# Changing a nanobody against a bacterial HMA domain-containing protein

The target is a bacterial HMA domain-containing protein.

Target sequence: MTKKTYKVKGMDCDACAKMIELDLEDQNIKASCNYAKELLEVELTDDKDEEKVKNIVKNGGYELA

Starting nanobody, numbered sequentially along the chain: QVQLVESGGGLVQPGGSLRLSCAASGSVSSFNMIGWYRQAPGEQRESVASMNSRGRTVYADSVKGRFTISRDNAKNTVALQMNSLKPEDTAVYYCHAWSLILGRRYHYWGQGTQVTVSS

A model of the two together, with the target as the first chain:
Amino acid sequence: MTKKTYKVKGMDCDACAKMIELDLEDQNIKASCNYAKELLEVELTDDKDEEKVKNIVKNGGYELA
Amino acid sequence: QVQLVESGGGLVQPGGSLRLSCAASGSVSSFNMIGWYRQAPGEQRESVASMNSRGRTVYADSVKGRFTISRDNAKNTVALQMNSLKPEDTAVYYCHAWSLILGRRYHYWGQGTQVTVSS
């Protein structure tokens, strides 16, 4: 299990951050997204899950830094 | 061309209910997110309720348990059922949506509908 932190660009409000958390949790990825800090922290149990995180964030219209 | 038109606002007594509706000129299921914001006089606009394309919902803490967002794909509308209304819910309510098109996010706003909760 590995924790990774990403900077997220494009969040417009706290609802955006909560929705990212929900989308990741639907894929069994524990996540914490902080709108004010523009940070997404995820717990990865499978190396392939990092690509899922990137795809979910991109499909939501946000950018990972 | 996407247009969002709100309806259902009005004057209601504390404890009452209103149902807001947002009609879209395009398909509501094609939005990546659609929902409601509100702005009271002298305050910043705040998110009230949002729904993503898969039907997951997020509510502001101040309305959780009292407001319900729903989508009707056949009528191409999104509704906000507001129950147990309080004077602090008084605001202009805006329908808001965005779509991701070719990697770009496009935002759409309605004109707003006034909700007033007063004795």

All structures and binding effects here are computed rather than measured, and may be mistaken.

## Asn52 to Ile, His107 to Arg

Q: Binder Asn52 in CDR2 rests against target Met19 and hydrogen-bonds to Asp23, while His107 in CDR3 grazes target Asp12. Which is predicted to bind more strongly, the Ile52/Arg107 variant or the parent sequence?

A: The parent sequence. The variant cannot be placed reliably on the target. Isoleucine cannot supply the hydrogen bond to Asp23, which may contribute.

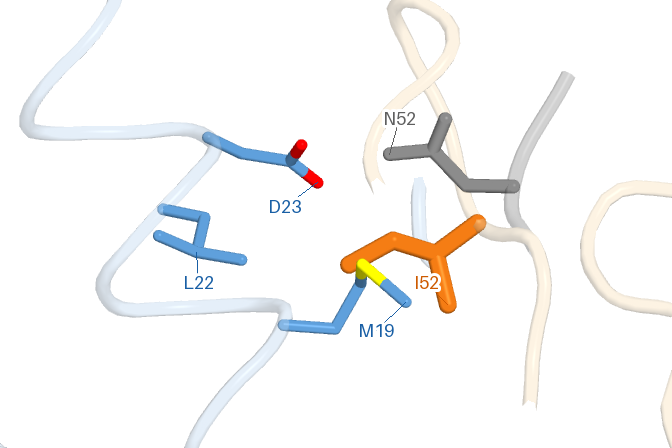
Asn52 to Ile, overlaid on the parent's pose near target Met19 and Asp23, with the old side chain gray, the new one orange and target residues blue. Dashes in these pictures mark polar contacts in a single prediction; only those that persist from model to model count as bonds in the text.

## Asn52 to Tyr, Leu100 to Trp

Q: Binder Asn52 contacts target Met19 and Asp23, and Leu100 in CDR3 lies against target Asn59 and Gly61. With Tyr52 and Trp100, is predicted binding increased, decreased or unchanged?

A: Decreased. No dependable binding geometry emerges, perhaps because one or both aromatic rings crowd the interface.

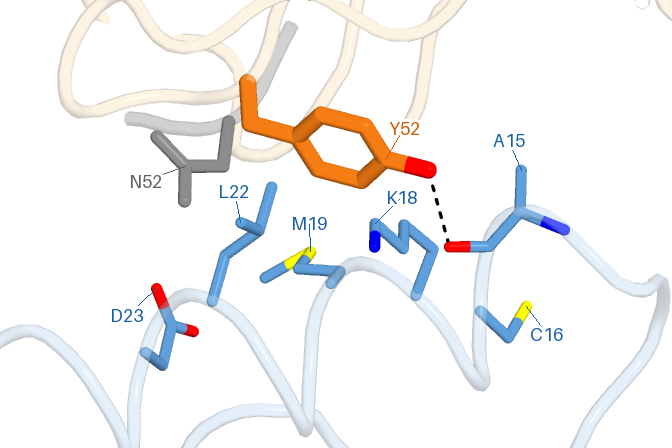
Asn52 to Tyr near target Met19, Leu22 and Asp23.

## Arg56 to Asn, Ser99 to Glu

Q: Binder Arg56 in CDR2 touches target Leu22 and forms a salt bridge with Asp26. Ser99 in CDR3 has no lasting target contact. Is modelled binding weaker or stronger with Asn56 and Glu99?

A: Much stronger, and this variant becomes the parent sequence. Asn56 still touches Leu22 and hydrogen-bonds to both Asp23 and Asp26, suggesting that a short amide suits this acidic helix. Binder Asn32 gains a hydrogen bond to the target's Gly60 backbone, and binder Trp98 replaces Arg105 against target Tyr62. Glu99 makes no lasting contact, but could act indirectly.

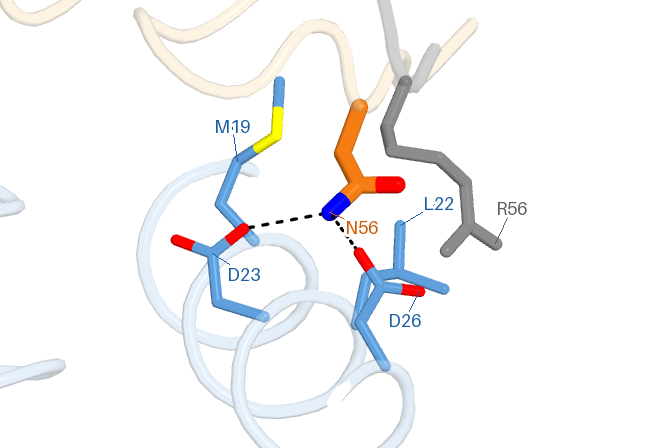
Arg56 to Asn near target Leu22, Asp23 and Asp26.

## Asn56 to Lys, Trp98 to His

Q: Binder Asn56 bonds to target Asp23 and Asp26, while Trp98 in CDR3 covers target Gly61 and Tyr62. Is predicted binding lower or higher with Lys56 and His98?

A: Far lower, with no trustworthy placement. Lysine complements the aspartates' charge but may not reproduce the amide's geometry, and histidine offers less packing surface than tryptophan.

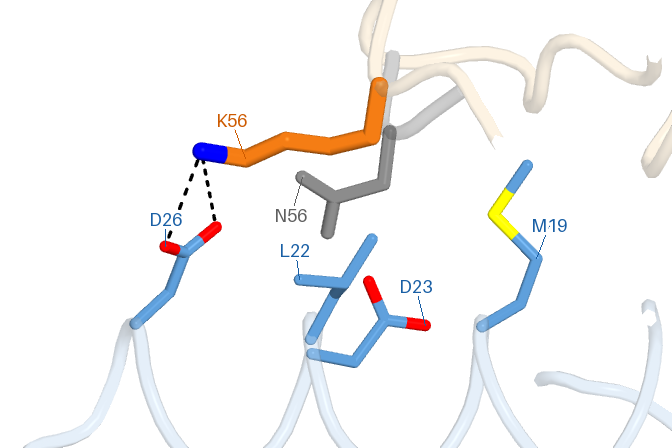
Asn56 to Lys near target Leu22, Asp23 and Asp26.

## Asn32 to Leu, Asn56 to Arg

Q: Binder Asn32 in CDR1 hydrogen-bonds to the backbone of target Asn59 and Gly60, and Asn56 to target Asp23 and Asp26. Leu32 with Arg56: keep or toss?

A: Toss; predicted binding worsens. Leu32 only brushes target residues 59 to 61. Arg56 regains its salt bridge with Asp26 but lacks the Asp23 bond. Binder Arg54 also stops packing against Asp23, and Arg105 loses its bonds to target Gly10 and Asp12. The thinner polar network probably explains the decline.

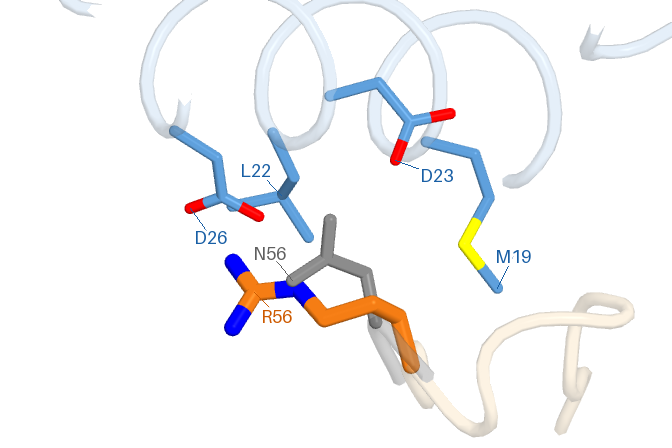
Asn56 to Arg near target Leu22, Asp23 and Asp26.

## Asn52 to Pro, Asn56 to Thr

Q: Binder Asn52 and Asn56 both hydrogen-bond to target Asp23. If Pro52 and Thr56 were the only differences from the parent sequence, would binding stay the same?

A: No, it is predicted to fall sharply, and the new contacts are uncertain. Proline has no hydrogen-bond donor and may distort CDR2, while threonine may be too short to reach both aspartates.

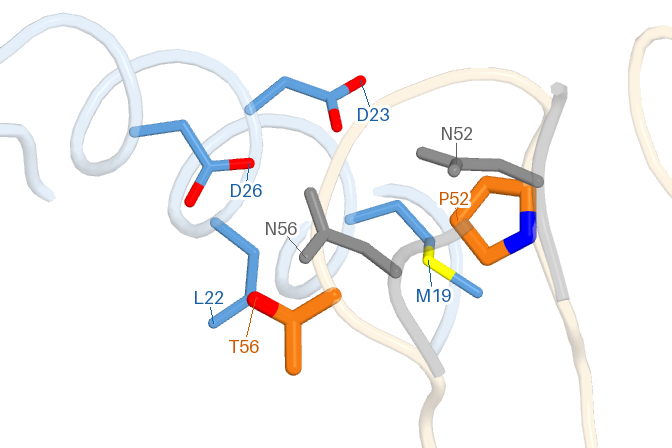
Asn52 to Pro and Asn56 to Thr, overlaid on the parent's pose near target Met19, Asp23 and Asp26.

## Asn56 to Ile, Arg105 to Tyr

Q: Binder Asn56 bonds to target Asp23 and Asp26. Arg105 in CDR3 forms a salt bridge with target Asp12 and hydrogen-bonds to the Gly10 and Gly61 backbone. Which ranks higher in predicted binding, the Ile56/Tyr105 variant or the parent sequence?

A: The parent sequence, by a wide margin. The variant finds no convincing position, plausibly because isoleucine removes hydrogen bonds and tyrosine removes the charge facing Asp12.

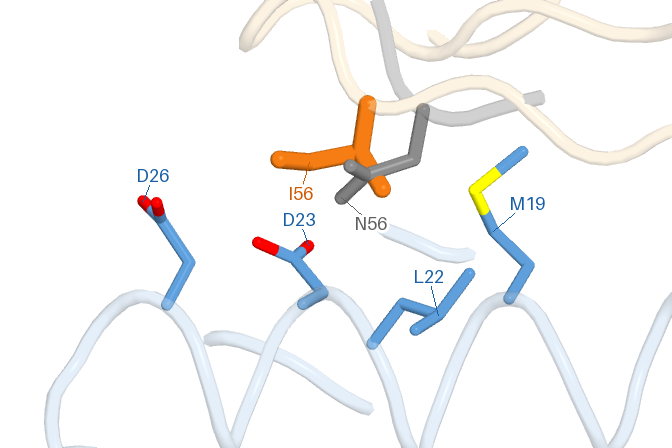
Asn56 to Ile near target Leu22, Asp23 and Asp26.

## Arg54 to His, Asn56 to Met

Q: Binder Arg54 in CDR2 forms salt bridges with target Asp23 and Asp26, the pair Asn56 also engages. Do His54 and Met56 leave predicted binding increased, decreased or unchanged?

A: Greatly decreased, leaving the complex poorly defined. Histidine is mostly neutral and methionine is nonpolar, so the acidic patch probably loses favorable partners.

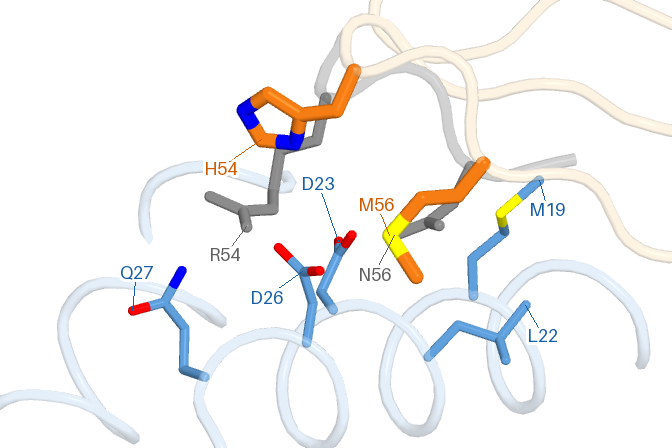
Arg54 to His and Asn56 to Met near target Leu22, Asp23 and Asp26.

## Asn32 to Gln, Asn52 to Ala

Q: Binder Asn32 holds the target backbone at Asn59 and Gly60, and Asn52 contacts target Met19 and Asp23. Weaker or stronger: the variant with Gln32 and Ala52?

A: Much weaker in the prediction, with no reliable pose. Glutamine keeps the amide but may carry it too far out, while alanine cannot replace the bond to Asp23.

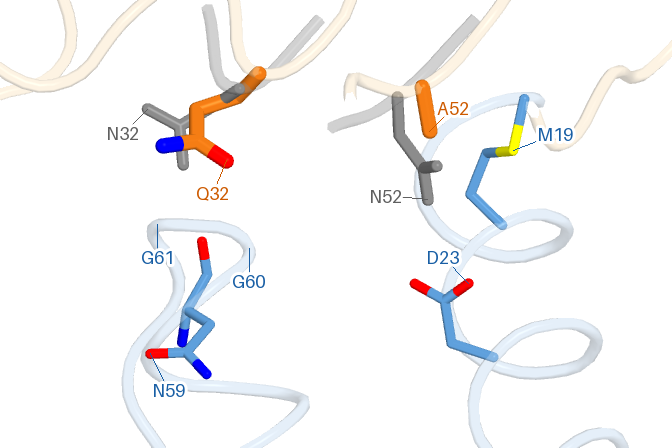
Asn32 to Gln and Asn52 to Ala near target Met19, Asp23, Asn59 and Gly60.

## Asn32 to Glu, Arg105 to Ala

Q: Binder Asn32 bonds to target Asn59 and Gly60, and Arg105 to target Gly10, Asp12 and Gly61. Is expected binding lower or higher with Glu32 and Ala105?

A: Far lower, and the variant's placement is unresolved. Charged glutamate cannot donate hydrogen bonds to backbone carbonyls, and alanine cannot pair with Asp12. Either could be responsible.

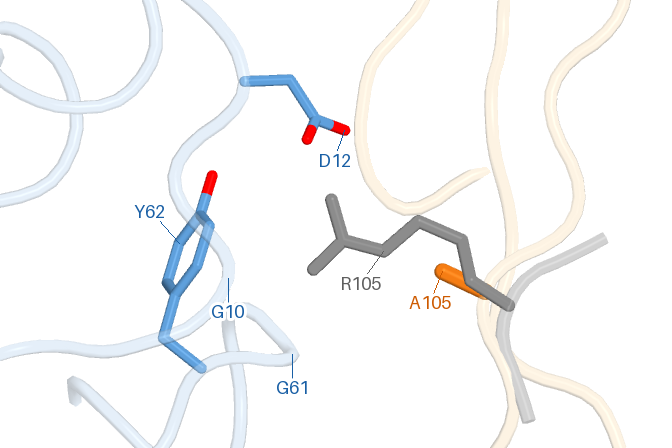
Arg105 to Ala near target Gly10, Asp12 and Gly61.

## Ser50 to Glu, Arg105 to Lys

Q: Binder Ser50 in CDR2 skims target Ala15 and Met19, while Arg105 bonds to target Gly10, Asp12 and Gly61. Glu50 with Lys105: keep or toss?

A: Keep; predicted binding improves, and both changes enter the parent sequence. Lys105 retains the Asp12 salt bridge and Gly10 hydrogen bond but loses the bond to Gly61, which therefore seems dispensable. Glu50 touches the target as lightly as serine does. These contacts do not explain the gain.

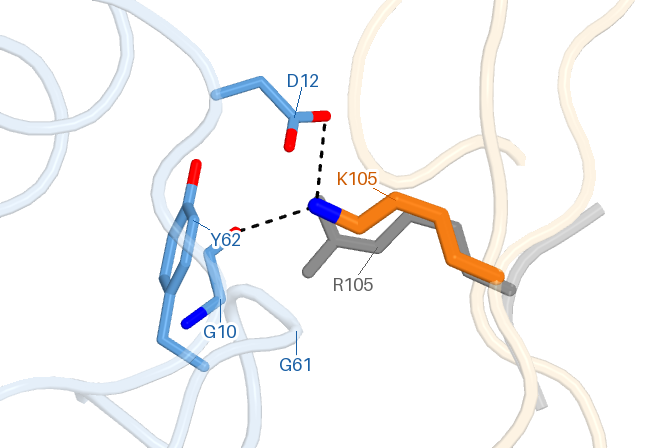
Arg105 to Lys near target Gly10, Asp12 and Gly61.

## Asn32 to Glu, Lys105 to Tyr

Q: Binder Asn32 bonds to target Asn59 and Gly60, and Lys105 to target Gly10 and Asp12. With Glu32 and Tyr105 as the only differences, would binding remain the same?

A: No, a large drop is predicted, without a credible bound arrangement. As with Glu32/Ala105, the likely costs are a lost donor at 32 and a lost positive charge at 105.

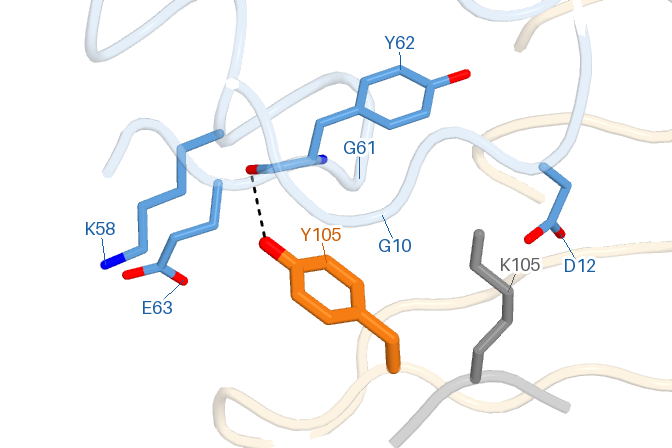
Lys105 to Tyr near target Gly10, Asp12 and Tyr62.

## Asn32 to Thr, Asn52 to Glu

Q: Binder Asn32 meets target Asn59 and Gly60, while Asn52 meets target Met19 and Asp23. Which is expected to bind more strongly, the Thr32/Glu52 variant or the parent sequence?

A: The parent sequence, by far. The variant's contacts cannot be assigned with confidence, but Glu52 may repel Asp23, and threonine may fall short of the target backbone.

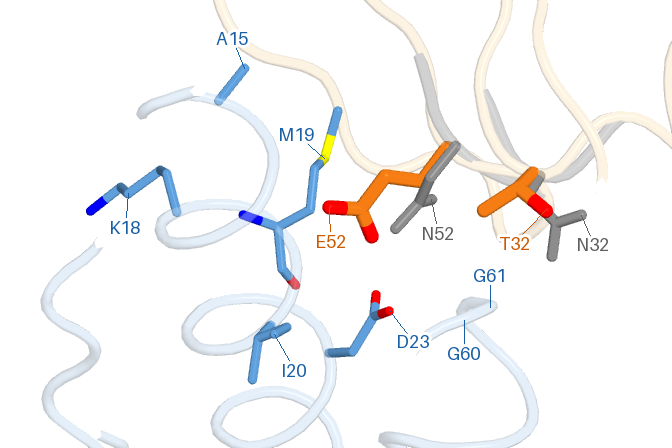
Asn32 to Thr and Asn52 to Glu, overlaid on the parent's pose near target Met19, Asp23 and Gly60.

## Met51 to Leu, Leu100 to Val

Q: Binder Met51 in CDR2 grazes target Met19, and Leu100 rests on target Gly61. With Leu51 and Val100, is computed binding increased, decreased or unchanged?

A: Increased, making this the new parent sequence. Leu51 still grazes Met19 and Val100 still rests on Gly61, so the contacts offer no explanation. Less flexible side chains might help steady the loops.

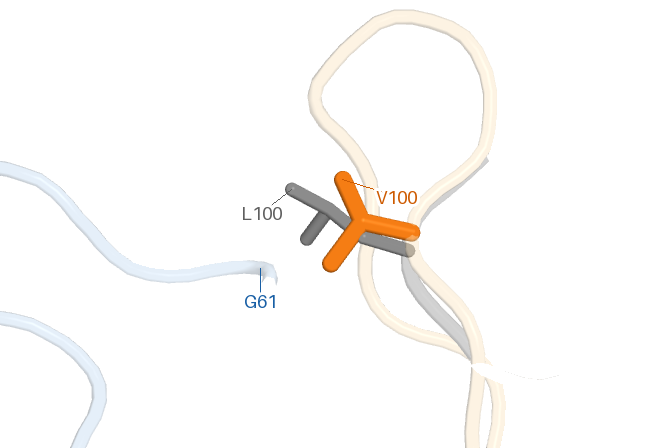
Leu100 to Val near target Gly61.

## Leu51 to Met, Asn56 to Arg

Q: Binder Leu51 lightly touches target Met19, and Asn56 contacts target Leu22, Asp23 and Asp26. Is modelled binding weaker or stronger with Met51 and Arg56 restored?

A: Weaker. Met51 remains marginal, and Arg56 keeps Leu22 and forms a salt bridge with Asp26 but misses Asp23. Binder Glu50 gains packing against target Ala15, while Arg54 again loses its packing against Asp23. This fits a preference for asparagine at 56, although no variant changes that position alone.

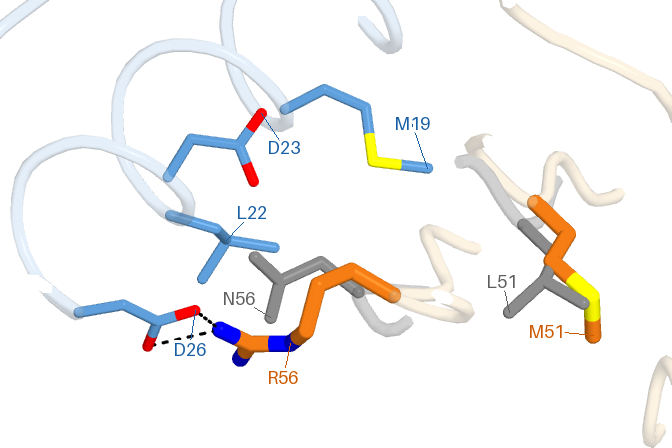
Leu51 to Met and Asn56 to Arg near target Met19, Asp23 and Asp26.

## Asn52 to Pro, Arg54 to Glu

Q: Binder Asn52 hydrogen-bonds to target Asp23, and Arg54 forms a salt bridge with it. Is predicted binding lower or higher with Pro52 and Glu54?

A: Far lower, with no well-supported pose. Asp23 probably loses both partners and faces a repelling negative charge.

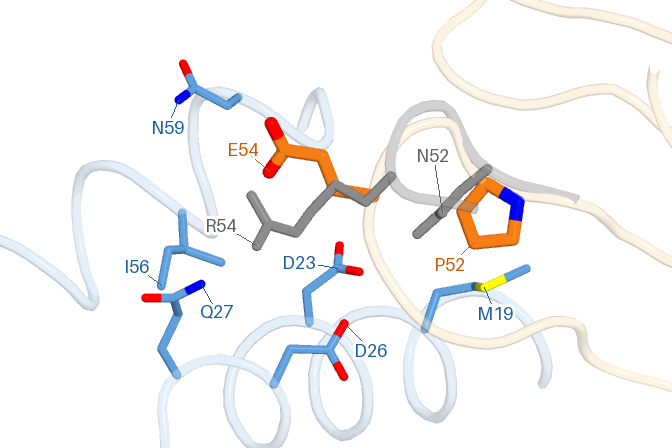
Asn52 to Pro and Arg54 to Glu, overlaid on the parent's pose near target Met19, Asp23 and Asp26.

## What the predictions favor

The best design carries Ser50 to Glu, Met51 to Leu, Arg56 to Asn, Ser99 to Glu, Leu100 to Val and Arg105 to Lys. It is predicted to bind far better than the starting nanobody, with a confidently modelled interface.

Final sequence: QVQLVESGGGLVQPGGSLRLSCAASGSVSSFNMIGWYRQAPGEQRESVAELNSRGNTVYADSVKGRFTISRDNAKNTVALQMNSLKPEDTAVYYCHAWEVILGRKYHYWGQGTQVTVSS

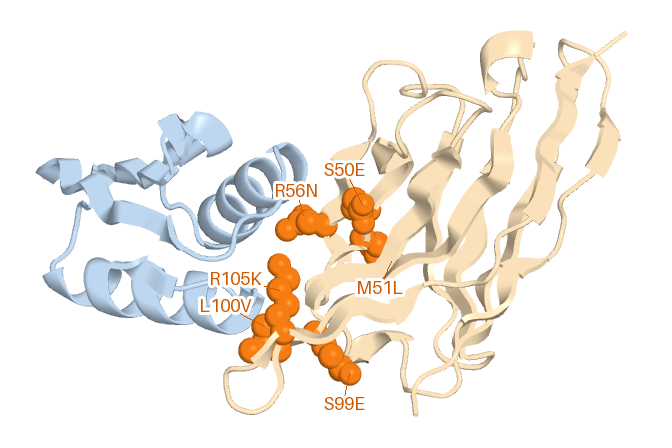
The final complex, with the target pale blue, the binder pale orange and side chains that differ from the start as orange spheres.

Because the changes come in pairs, preferences at single positions are inferences. Along the target helix, the predictions favor short amides at binder positions 52 and 56 and a positive Arg54, all converging on target Asp23, with Asn56 also reaching Asp26. Binder Met33 and Val58, never varied, supply nonpolar packing around target Met19.

Around target residues 59 to 62, they favor binder Asn32 for backbone hydrogen bonds, a broad aromatic Trp98 and a compact aliphatic residue at 100. Position 105 is best served by a positive side chain facing target Asp12.

The predictions argue against replacing the asparagines at binder positions 32, 52 and 56, putting acidic residues at 32, 52 or 54, adding bulky rings at 52 and 100, or removing the charge at 105.